# Designing a minibinder against a Paenibacillus LytTR-type protein

The target is an HTH LytTR-type domain-containing protein from Paenibacillus, possibly a single domain of it. The site spans strands and loops, including the target's N83 to V88 stretch and the region from R95 to M104.

Target sequence: MSMISATTDLEGQSGLVPVRGEDIIFLGTDSSSSIILLHTLDSVFYTTGTLKYWTRVLNASGYTFYLADRNNSINIHNIVEINSLLKVAYFERERTKDSKYCTMSKSGIKKVCQLVGELNTSVVFN

Starting binder, 94 residues: MEALKRELKRTFRSFLTLAEDYAPPEDARAARRYLNAVDSSTAGEALSDIAKSIAIVKRLIRRYKREGDKGLVRAASNLLEGLQEIYAKIAAAS

This is the structural model for those sequences.
Amino acid sequence: MSMISATTDLEGQSGLVPVRGEDIIFLGTDSSSSIILLHTLDSVFYTTGTLKYWTRVLNASGYTFYLADRNNSINIHNIVEINSLLKVAYFERERTKDSKYCTMSKSGIKKVCQLVGELNTSVVFN
Amino acid sequence: MEALKRELKRTFRSFLTLAEDYAPPEDARAARRYLNAVDSSTAGEALSDIAKSIAIVKRLIRRYKREGDKGLVRAASNLLEGLQEIYAKIAAAS
Repeated sequence: MSMISATTDLEGQSGLVPVRGEDIIFLGTDSSSSIILLHTLDSVFYTTGTLKYWTRVLNASGYTFYLADRNNSINIHNIVEINSLLKVAYFERERTKDSKYCTMSKSGIKKVCQLVGELNTSVVFN
Repeated sequence: MEALKRELKRTFRSFLTLAEDYAPPEDARAARRYLNAVDSSTAGEALSDIAKSIAIVKRLIRRYKREGDKGLVRAASNLLEGLQEIYAKIAAAS
């Protein structure tokens, strides 16, 4: 279990709060900034760096994150459903309009499906 | 035609998934109605339902772009491509 120190706002005015690595469902980025978004089911937290760096750091710490496109790195163990046509991963079985999803590139979804299969997760494919 | 109906159901199911989570209730109701009609639809009826779905999805894409939701734009654009593809396949087969 690893804790990431992150902020609750883009500008860093909140100060640092700990985020559990296992609670992260995916990492995102704004293509116009060096800000990394740490998405949990209910919240978003912010840090700096690159998706590549944070993917490597978290995987070295025992997690399985995968860069599913240029803007997203997905925590494979938190996926519960994949929709092939939409190319999205979902992290909750019962969803509302506020529920989160993560997009994948065409090549990314192929690899994500492979990783899900290797880890024997109970993922619903649509 | 049976394979095309399976592909169409899969496409409408994806439309329903997107709409239930991220579209007005009327769009979700339309998606469910189209999905439920596939097995009893003629080719003409299916093409009409797909065309209506394309119009809805194009409107949703404009809304998501205006709202700045890049993920929904990508997901809805993938759905639009799928709808256009199955439309062409059914039209060519009928």

The binder faces the site mainly with helices 1 and 4. All structures and binding outcomes here are computed predictions, with none measured in an assay. Each step modifies the reference, the best design so far.

## 1. S14W/R74K

Predicted engagement of the target by the S14W/R74K variant wanes sharply, and no reliable pose emerges. In the reference, S14 on helix 1 hydrogen-bonds to target N83 beside L85 and L86, while R74 on helix 4 bonds to target D69 and T103. Tryptophan may be too bulky, but the substitutions are not separated.

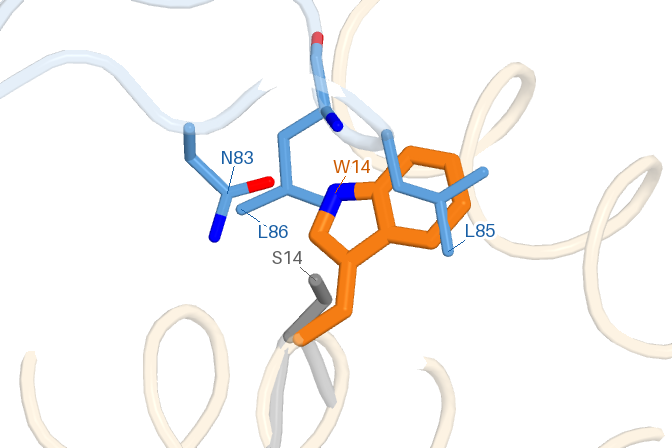
S14W laid onto the reference pose near target N83, L85 and L86, with the old side chain gray, the new one orange and target residues blue. These views use one predicted model apiece and draw its polar contacts as dashes; the description keeps to bonds found in a majority of the models.

## 2. T17E/R74Q

Here T17E/R74Q raises predicted binding. On helix 1, T17 only grazes the target, whereas the longer E17 hydrogen-bonds to target N83, Y90 and N126 and forms a salt bridge with R95, despite the like charge of nearby E81. Binder Q74 gives up the salt bridge to target D69, resting against T103 and bonding to the M104 backbone. Either could explain the gain, and both enter the reference.

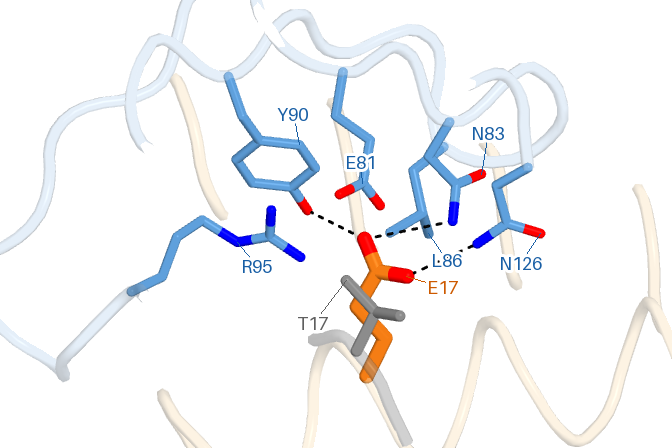
T17E among target E81, N83, Y90, R95 and N126.

## 3. T11Y/Q74Y

With T11Y/Q74Y, the binder is predicted to bind about as before. On helix 1, Y11 meets target L85 just as threonine does. Binder Y74 keeps the M104 backbone bond and adds contact with target K87, but binder E17 loses its salt bridge. The extra surface brings no net benefit, and the reference stays.

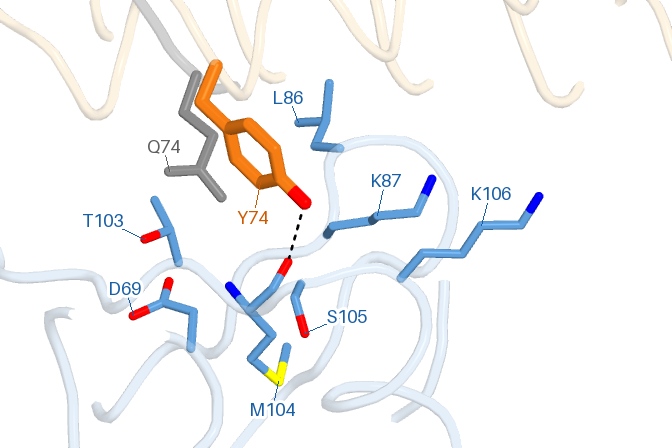
Q74Y beside target K87, T103 and M104.

## 4. G71F/L79M

The computed binding call for G71F/L79M is a large loss. Both helix 4 positions go from marginal to closer contact: F71 with target F26, N72 and Y101, and M79 with target L85 and L86. However, the binder loses E17's salt bridge and Q74's backbone bond, so the added packing may come at the expense of polar contacts.

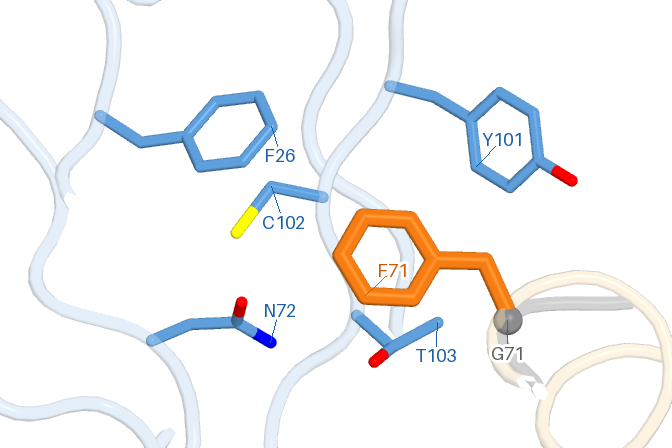
G71F near target F26, N72 and Y101.

## 5. G71D

Modelled engagement by the G71D variant intensifies. Aspartate lies against target Y101 and T103, which glycine hardly reaches, and binder E17 gains contact with target L86. This apparently outweighs losing binder D69's hydrogen bond and L72's packing with target Y101. No salt bridge appears, so the benefit may come from fit. G71D joins the reference.

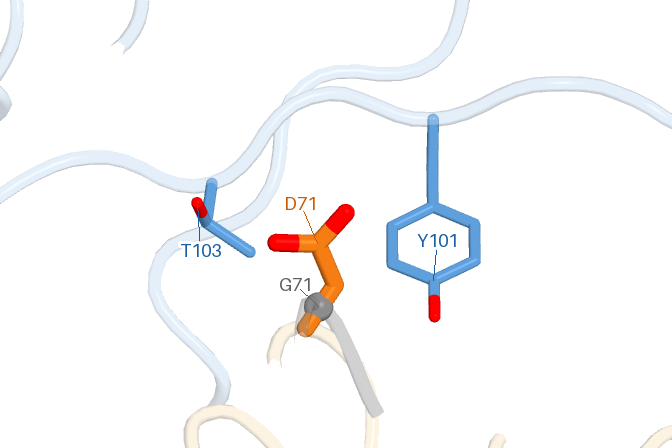
G71D beside target Y101 and T103.

## 6. Y22F

Here Y22F lowers predicted binding. Without its hydroxyl, this helix 1 ring keeps contact with target Y101 but loses K97. Binder E17 and L18 also lose packing against target N83 and L86, respectively. The hydroxyl may help seat the helix along this polar loop.

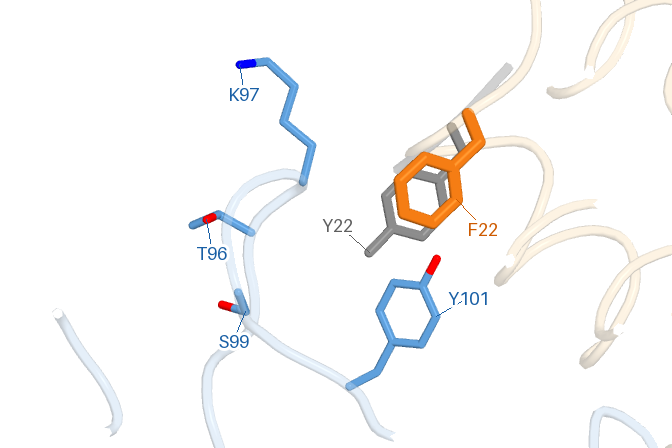
Y22F near target K97 and Y101.

## 7. S14Y

With S14Y, the binder is expected to bind far less avidly, and its placement becomes uncertain. This substitution stands alone, so position 14 accounts for the loss. The space where serine meets target N83, L85 and L86 probably cannot hold a ring.

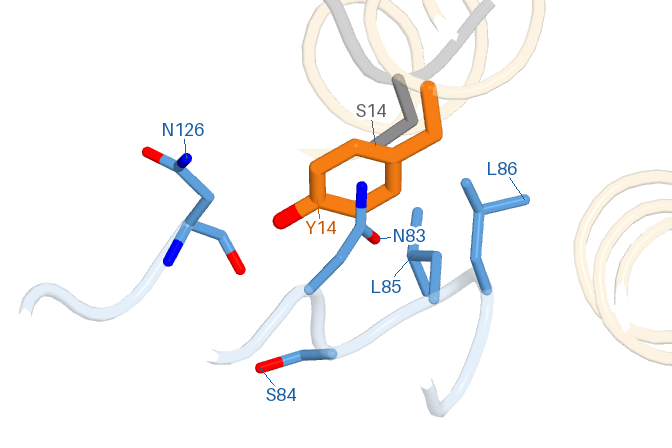
S14Y near target N83, L85 and L86.

## 8. A75F

The predicted binding call for A75F is a large loss. On helix 4, alanine just brushes target L86 and V88, while phenylalanine presses against L86 and Y101. Binder E17 and L18 both lose contact with target L86, suggesting that the rigid ring crowds out helix 1.

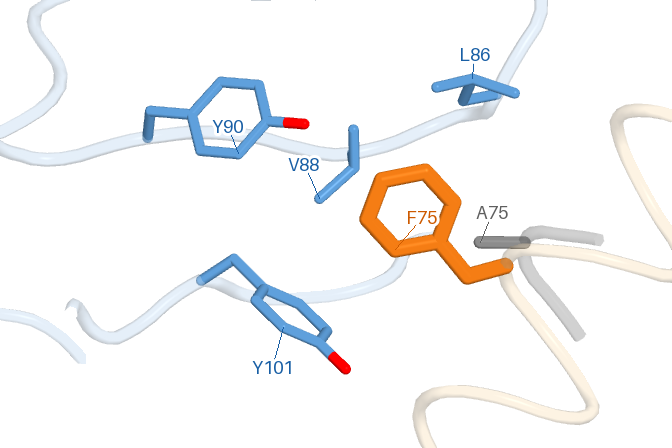
A75F among target L86, V88, Y90 and Y101.

## 9. S14A/L72F

Computed engagement by the S14A/L72F variant wanes. Binder A14 still touches target L86 but cannot hydrogen-bond to N83, and binder E17 loses its N83 bond too. On helix 4, F72 retains leucine's backbone bond to target Y101. The lost N83 bonds are a plausible cause, although F72 may contribute.

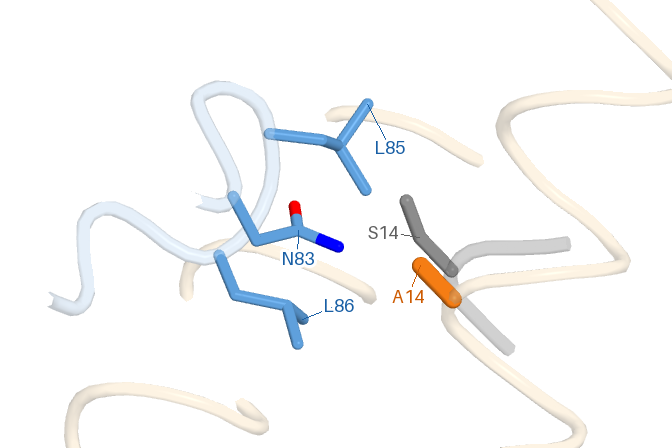
S14A beside target N83, L85 and L86.

## 10. S14Y/D71H

Here S14Y/D71H greatly lowers predicted binding, leaving no dependable model of the complex. Histidine replaces the aspartate that rests on target Y101 and T103. Since S14Y alone is similarly damaging, this step says little about H71.

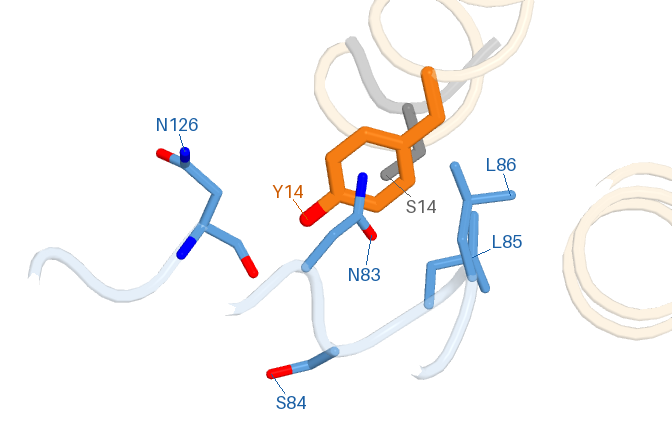
S14Y by target N83, L85 and L86.

## 11. Y22K/N78H

With Y22K/N78H, the binder is predicted to bind much less avidly. Binder K22 trades ring packing against target K97 and Y101 for a bond to the K97 backbone. On helix 4, H78 keeps asparagine's bond to the target L86 backbone and its contact with K87. The pose nevertheless shifts, and binder E17, D21 and Q74 each lose packing. Neither substitution can be singled out.

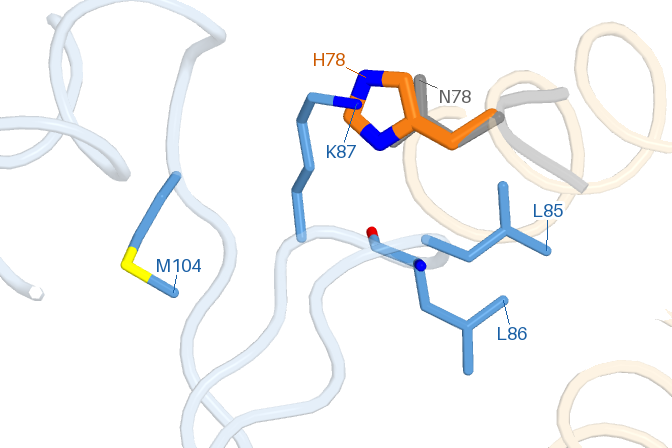
N78H beside target L86 and K87.

## 12. L18V/D69F

The modelled binding call for L18V/D69F is essentially no change. On helix 1, the shorter V18 still reaches target L86. Binder loop residue 69, only glancing target Y101 as aspartate, finds no lasting partner as phenylalanine. Neither position seems decisive, and the reference stays.

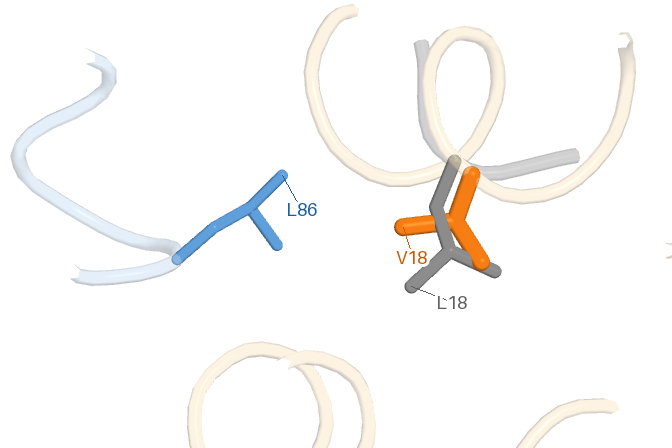
L18V next to target L86.

## 13. E17R/D71Y

Predicted engagement by the E17R/D71Y variant remains about the same. Binder R17 forms a salt bridge with target E81, but sits near positive R95 and lacks glutamate's bonds to N83 and Y90. Binder Y71 extends its contacts to target F26, N72 and C102, hydrogen-bonding to N72. Gains and losses may cancel, and neither substitution is kept.

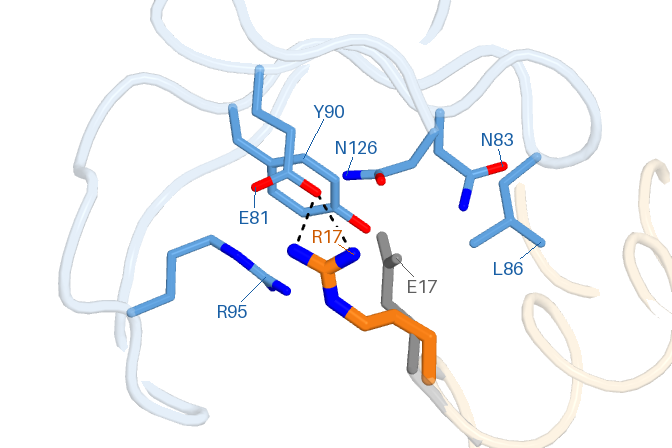
E17R among target E81, N83, Y90 and R95.

## 14. L79K

Here L79K sharply lowers predicted binding, and the binder has no well-defined position. Although binder L79 only skims target L85 and L86, a charge beside these leucines may be costly, or may disturb the binder's own packing.

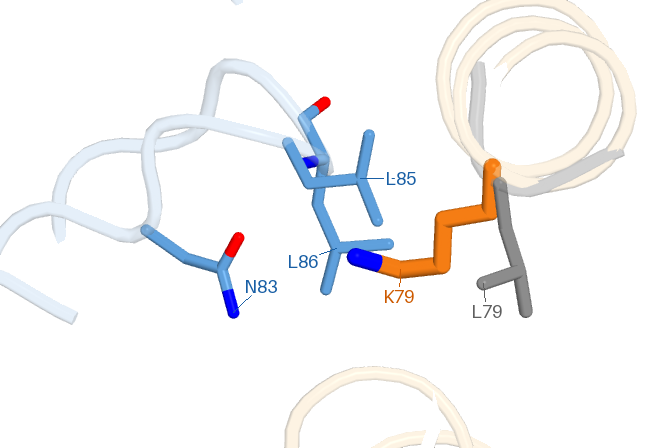
L79K laid onto the reference pose near target N83, L85 and L86.

## 15. D21N/N78D

With D21N/N78D, the binder is expected to bind far less avidly. On helix 1, N21 loosens aspartate's contact with target K97. Binder D78 gains a salt bridge to target K87 but loses the L86 backbone bond, plausibly because aspartate lacks asparagine's donor group. Binder E17, L18 and Y22 also lose packing, and the salt bridge does not rescue the pair.

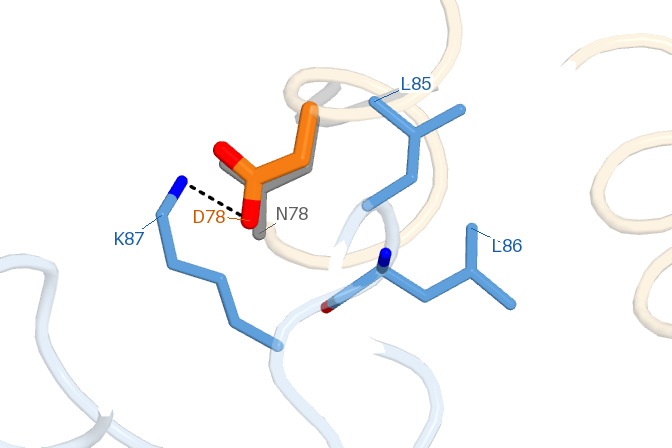
N78D beside target L85, L86 and K87.

## 16. S14D/Y22F

The computed binding call for S14D/Y22F is a large loss, with no trustworthy pose. Y22F alone causes a smaller predicted decline, so S14D probably adds to it. Aspartate is small, but its charge may be unwelcome where serine touches target L85 and L86.

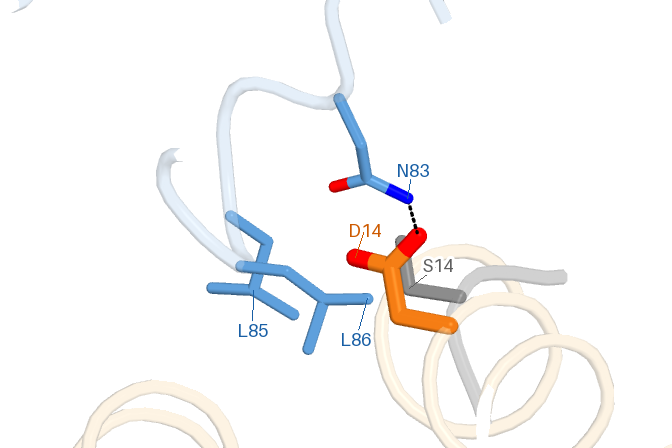
S14D near target N83, L85 and L86.

## 17. D21F/A75I

Modelled engagement by the D21F/A75I variant intensifies. Binder F21 spreads from target K97 to R95 and T96, whose side-chain carbons can support a ring. Binder I75 reaches target L86, Y101 and T103, and binder E17 keeps the packing it loses with F75. Isoleucine may fill this gap better, though the credit cannot be divided. Both substitutions enter the reference.

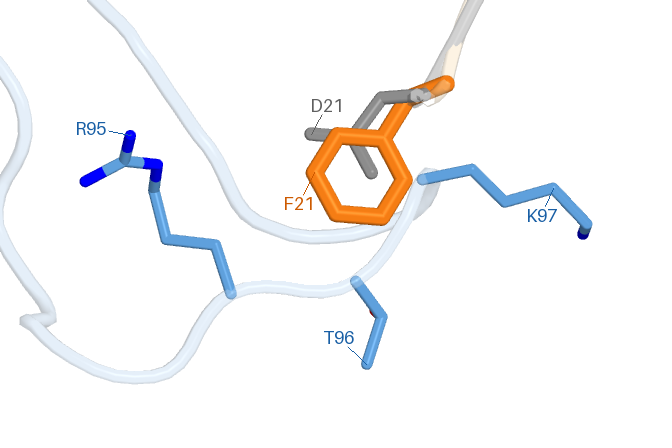
D21F against target R95, T96 and K97.

## 18. S14L/E17N

Here S14L/E17N greatly lowers predicted binding. Binder L14 touches target N83, L85 and L86 but offers no side-chain hydrogen bond, and the shorter N17 loses glutamate's hold on target N83 and Y90. Removing both polar links is a likely explanation, and the reference stays.

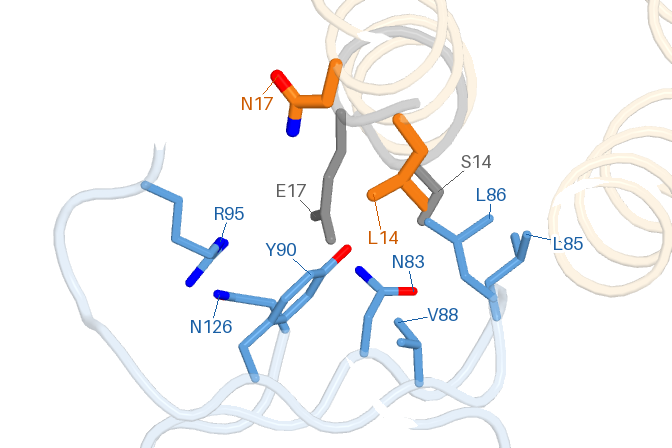
S14L/E17N near target N83, L85, L86 and Y90.

## The final design

The best design comes from step 17 and carries T17E/D21F/G71D/R74Q/A75I. It is predicted to bind far better than the start, with a confidently modelled interface.

Final sequence: MEALKRELKRTFRSFLELAEFYAPPEDARAARRYLNAVDSSTAGEALSDIAKSIAIVKRLIRRYKREGDKDLVQIASNLLEGLQEIYAKIAAAS

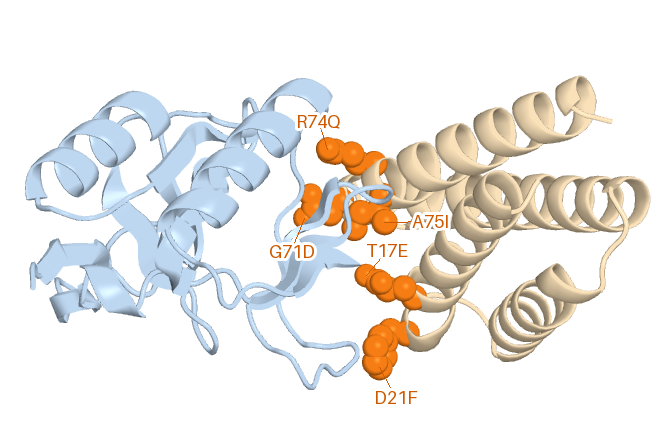
The final complex, with the target pale blue, the binder pale orange and side chains that differ from the start as orange spheres.

## What this target wants

On binder helix 1, the predictions favor a small, neutral hydrogen-bonding residue at 14, facing target N83; every variant replacing this serine fares worse. They also favor E17 reaching target N83 and Y90, and F21 and Y22 along the target's R95 to K97 loop.

On helix 4, they favor D71 against target Y101 and T103, Q74 bonding to the M104 backbone, and a medium-sized hydrophobic residue such as I75 between target L86 and Y101. Binder N78 supplies a bond to the target L86 backbone, and L79 covers the target's leucines. Support for E17, F21, Q74, I75 and N78 comes only from paired substitutions.

The predictions disfavor bulk or negative charge at binder position 14, phenylalanine at 22 or 75, and lysine at 79. Added contacts alone are a poor guide, especially when existing ones around target N83 and L86 are lost.